A helix-borne glutamate stands out at this site on 7,8-dihydroneopterin aldolase from Bacteroidales: a tyrosine, an arginine and a histidine from the starting antibody Fv all converge on it. The structures and binding effects here are model predictions, and experiments might show otherwise.

Target: MQIELKQMKFYAYHGVMEQERKVGNNFLVDIGLETDAEQSVISDDLSDTISYADVFQIVQAEMQIPSKLLEHVCGRIISAIHERWETQVRSVDVRLAKLNPPFGGDVKEAAVRIKRVFQSV

Starting Fv: VH: QVQLQQPGADLVRPGVSVKLSCKASGYTFTDYYMNWVKQRPGQGLEWIGMINPEDGDTRLSQKFKDKATLTVDKSSSTAYMQLSSPTSEDSAVYYCARSYDYYRGFHYWGQGTLVTVSA VL: DIVLTQSPASLTVSLGQRATISCRASKSGPPEYIGLLEWYQQKPGQPPKLLIYRISIHSSGIPARFSGSGSRTDFTLTINPVEADDVATYYCQQIQDEPRTFGGGTKLEIK

Numbering runs sequentially along each chain, following no antibody scheme.

## Design 1

Q: What follows from changing heavy-chain tyrosine 100 to tryptophan and glycine 105 to threonine?

A: Predicted affinity decreases sharply. In CDR-H3, Tyr100 lies against target Ser79, His82 and Glu83 and hydrogen-bonds to His82, while Gly105 grazes Glu83. The variant cannot be placed reliably. Either larger side chain might crowd the helix.

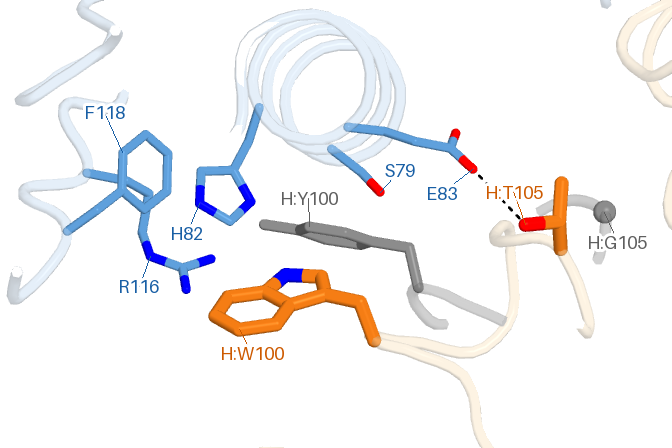
Heavy-chain Trp100 and Thr105 near target Ser79, His82 and Glu83, with old side chains gray, new ones orange and target residues blue. Each close-up shows one of several predicted models, with close polar atoms joined by dashes; the description keeps to bonds found in a majority of the models.

## Design 2

Q: What if heavy-chain tyrosine 100 to tryptophan accompanies tyrosine 103 to asparagine?

A: This ranks far worse, again without a dependable pose. Asparagine removes the CDR-H3 ring that rests on target His72. Tryptophan, which lacks tyrosine's hydroxyl, is the shared suspect, but neither design isolates it.

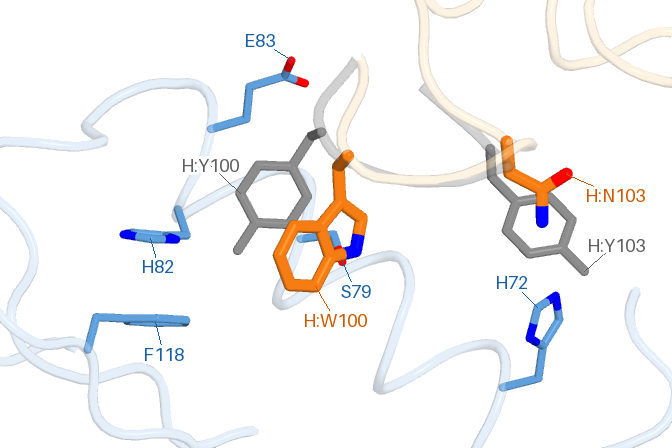
Heavy-chain Trp100 and Asn103, overlaid on the earlier pose, near target His72, His82 and Glu83.

## Design 3

Q: How does heavy-chain threonine 28 to serine fare?

A: It is predicted to be harmless, and the running best stays. This CDR-H1 position loses its faint touch on target Val121, and light-chain Leu36 stops packing on target Ile65. Both contacts appear dispensable.

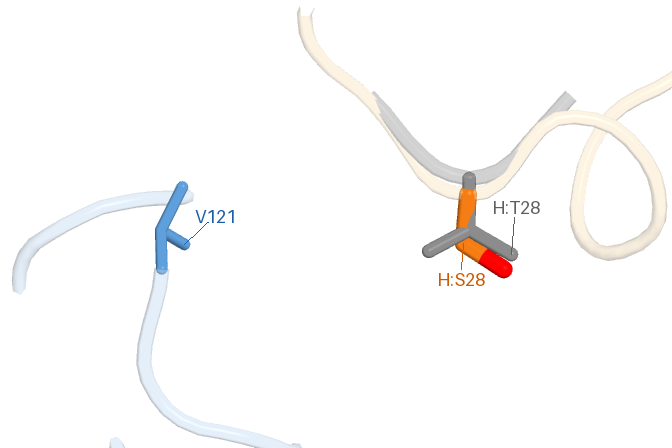
Heavy-chain threonine 28 to serine beside target Val121.

## Design 4

Q: What about heavy-chain arginine 98 to alanine with arginine 104 to lysine?

A: The pair is predicted to diminish binding greatly. In CDR-H3, Arg98 forms a salt bridge with target Glu86, while Arg104 bridges to Glu62 and lies against Ala80 and Glu83. No trustworthy pose remains. Alanine removes a charge and lysine lacks arginine's broad, flat tip, so either could be responsible.

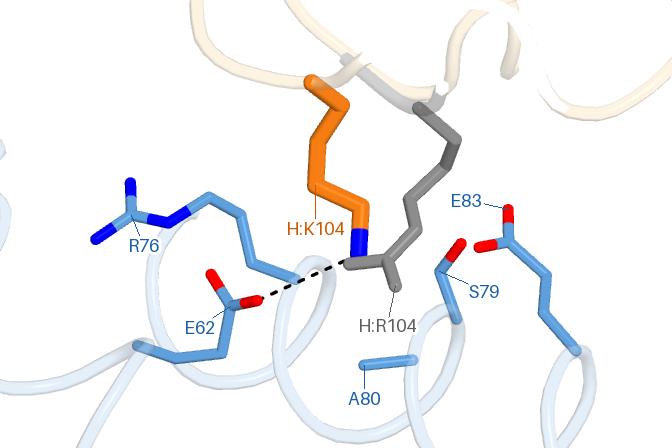
Heavy-chain arginine 104 to lysine near target Glu62, Ala80 and Glu83.

## Design 5

Q: What does heavy-chain aspartate 101 to glutamate do?

A: Predicted affinity decreases. The longer CDR-H3 side chain keeps its hydrogen bond to target Ser79 and adds packing there, and light-chain Ser60 settles against target Arg84. However, heavy-chain His107 loses its hydrogen bond to target Glu83, which may outweigh those gains.

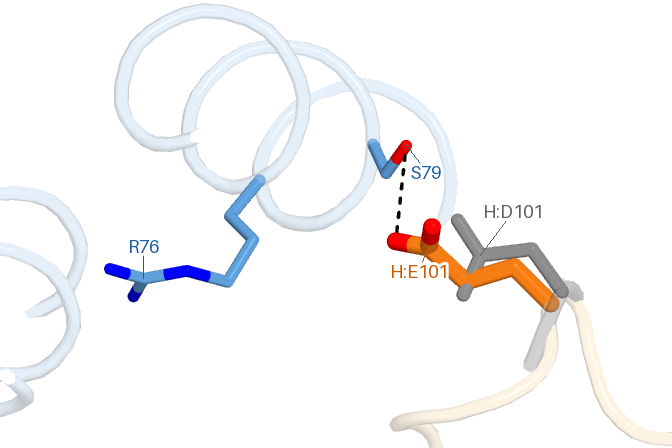
Heavy-chain aspartate 101 to glutamate near target Arg76 and Ser79.

## Design 6

Q: How do heavy-chain tyrosine 102 to proline and light-chain isoleucine 57 to leucine combine?

A: The design ranks about level and is set aside. Neither residue at CDR-H3 position 102 holds a target contact. In CDR-L2, leucine keeps isoleucine's contacts with target Gln57 and Ala61 and adds Ile58. Heavy-chain Arg104 gains packing on target Ser79, while light-chain Leu36 loses it on Ile65.

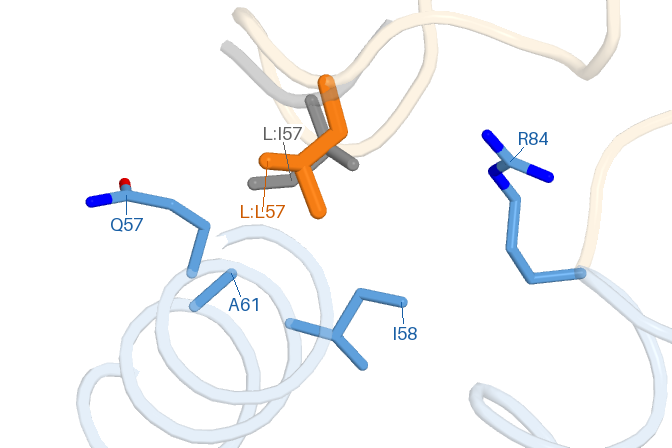
Light-chain isoleucine 57 to leucine near target Gln57, Ile58 and Ala61.

## Design 7

Q: What comes of heavy-chain glycine 105 to proline with light-chain serine 56 to leucine?

A: Together they are predicted to boost binding, and both enter the running best. Pro105, like glycine, only brushes target Glu83, but may stiffen CDR-H3. In CDR-L2, Leu56 reaches target Gln57, where serine had no stable contact. The credit cannot be divided.

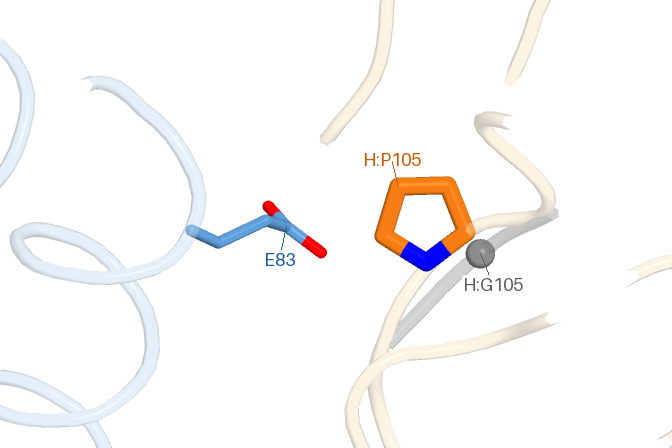
Heavy-chain glycine 105 to proline beside target Glu83.

## Design 8

Q: What is the effect of light-chain glycine 35 to tyrosine?

A: Predicted affinity increases, and Tyr35 joins the running best. Glycine leaves this CDR-L1 position without a lasting contact, whereas tyrosine packs against target Ile65 and Pro66. Covering these nonpolar loop residues with a ring plausibly explains the gain.

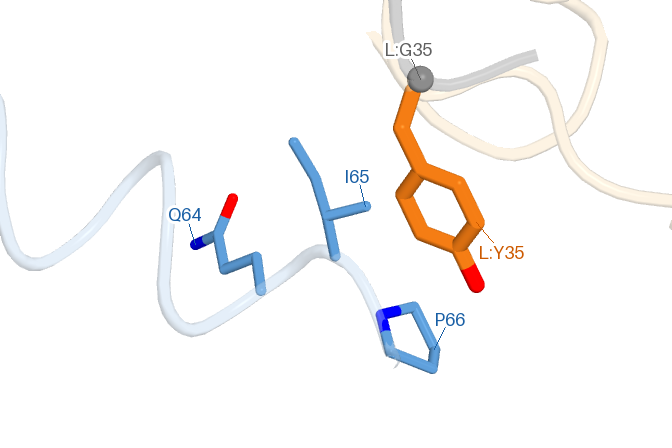
Light-chain glycine 35 to tyrosine near target Gln64, Ile65 and Pro66.

## Design 9

Q: And light-chain arginine 54 to glycine?

A: This replacement is predicted to be very harmful. In CDR-L2, Arg54 pairs with target Glu62 and packs on Ile65. Glycine does neither, and light-chain Ile57 also loses target Gln57. Arginine's charge and long stem probably both matter.

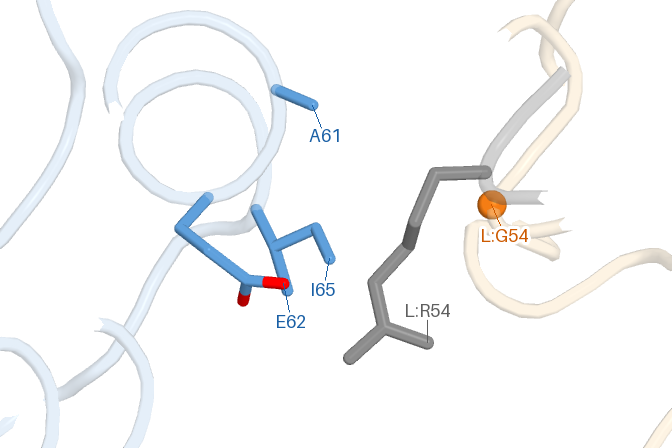
Light-chain arginine 54 to glycine near target Ala61, Glu62 and Ile65.

## Design 10

Q: Where does light-chain serine 60 to leucine rank?

A: It ranks worse than the running best. Both residues merely skim target Arg84 from CDR-L2, and heavy-chain Arg104 even gains a hydrogen bond to the backbone of target Arg76. The contacts do not explain the decline.

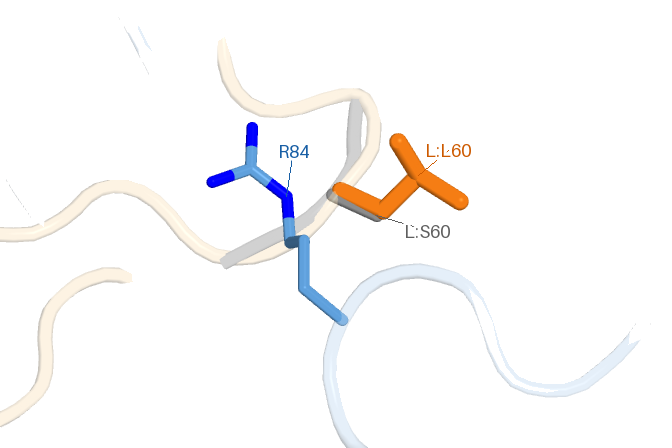
Light-chain serine 60 to leucine beside target Arg84.

## Design 11

Q: What happens with heavy-chain histidine 107 to arginine and light-chain leucine 36 to phenylalanine?

A: The pair is predicted to diminish binding. In CDR-H3, arginine still packs on target Glu83 but trades histidine's hydrogen bond for a salt bridge. In CDR-L1, phenylalanine turns a glancing touch on target Ile65 into packing. These seemingly favorable contacts leave the loss unexplained, and neither replacement can be singled out.

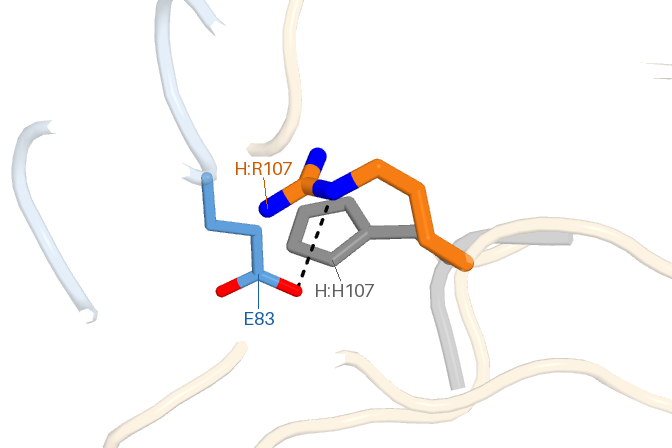
Heavy-chain histidine 107 to arginine beside target Glu83.

## Design 12

Q: How does heavy-chain tyrosine 102 to proline do alone?

A: It is predicted to be helpful and joins the running best. Neither residue steadily touches the target, so proline may act by restraining CDR-H3. Its neutral showing in design 6 could reflect the accompanying light-chain Leu57 or the different background.

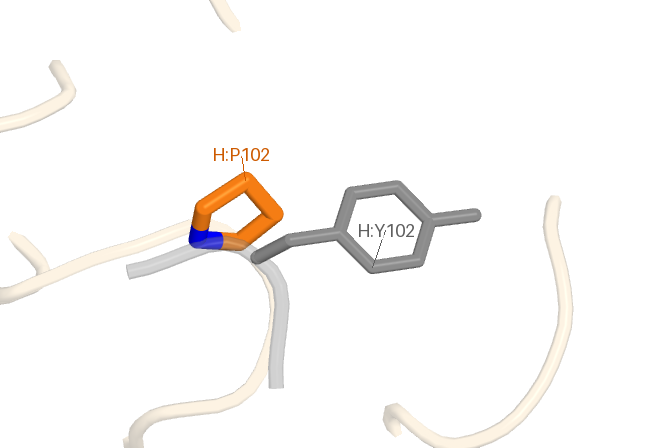
Heavy-chain tyrosine 102 to proline, with no target residue close enough to draw.

## Design 13

Q: What results from heavy-chain tyrosine 108 to histidine?

A: The design ranks worse. Either ring, at the end of CDR-H3, only grazes target Glu86. Heavy-chain Arg104 picks up packing on target Ser79, and light-chain Leu56 regains a lapsed contact with target Gln57. These gains cannot explain the outcome; perhaps tyrosine supports the loop better.

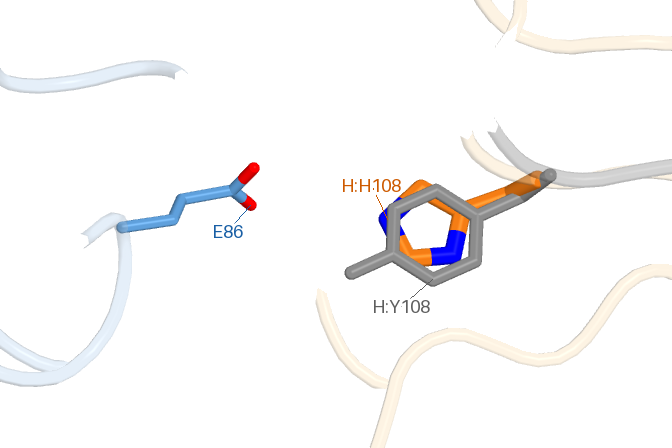
Heavy-chain tyrosine 108 to histidine beside target Glu86.

## Design 14

Q: What does heavy-chain arginine 98 to methionine change?

A: Predicted affinity decreases steeply. Methionine is long but uncharged, so it cannot form the salt bridge to target Glu86, and the variant has no reliable pose. Alanine in design 4 also lacks the charge, which suggests that it matters here.

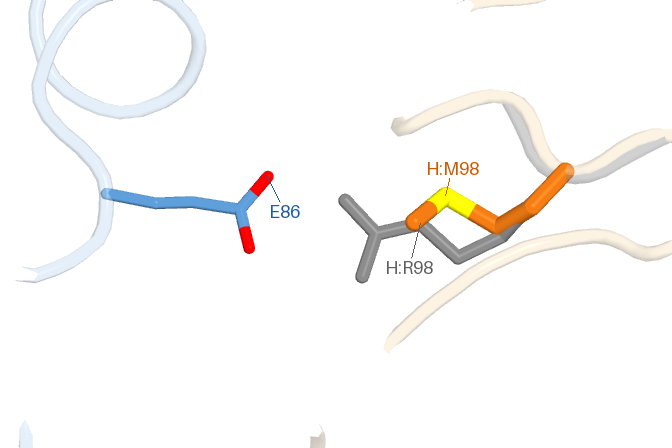
Heavy-chain arginine 98 to methionine, overlaid on the earlier pose, beside target Glu86.

## What the target wants

Design 12 is the overall best, ranking far better than the start, with a confidently predicted interface. It carries heavy-chain Pro102 and Pro105 and light-chain Tyr35 and Leu56.

Its sequence: VH: QVQLQQPGADLVRPGVSVKLSCKASGYTFTDYYMNWVKQRPGQGLEWIGMINPEDGDTRLSQKFKDKATLTVDKSSSTAYMQLSSPTSEDSAVYYCARSYDPYRPFHYWGQGTLVTVSA VL: DIVLTQSPASLTVSLGQRATISCRASKSGPPEYIYLLEWYQQKPGQPPKLLIYRILIHSSGIPARFSGSGSRTDFTLTINPVEADDVATYYCQQIQDEPRTFGGGTKLEIK

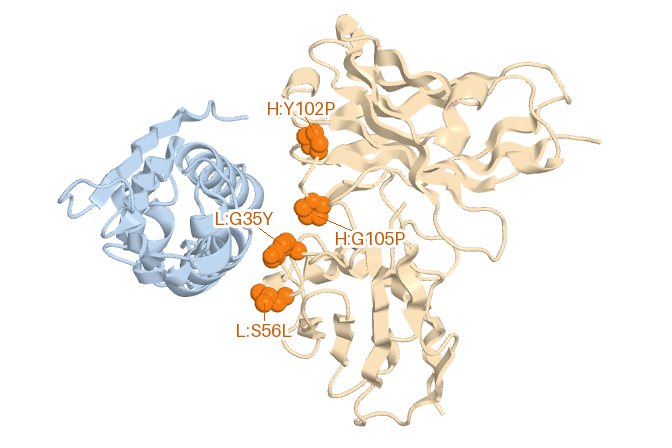
The final complex, with the target pale blue, the binder pale orange and side chains that differ from the start as orange spheres.

The predictions favor arginines facing the target's glutamates: heavy-chain Arg98 at Glu86, light-chain Arg54 at Glu62, and heavy-chain Arg104 at both Glu62 and Glu83. Hydrogen-bonding rings complete this polar patch, with heavy-chain Tyr32 at target Glu86, Tyr100 at His82 and His107 at Glu83.

On the light-chain side, they favor aromatic Tyr35 over target Ile65 and Pro66, and aliphatic Ile57 against target Gln57 and Ala61. Proline suits heavy-chain position 102, and possibly 105.

Above all, the predictions argue against removing heavy-chain Arg98 or light-chain Arg54. They also disfavor heavy-chain Glu101 and His108 and light-chain Leu60, and cast suspicion on heavy-chain Trp100. Extra contacts alone do not ensure stronger predicted binding.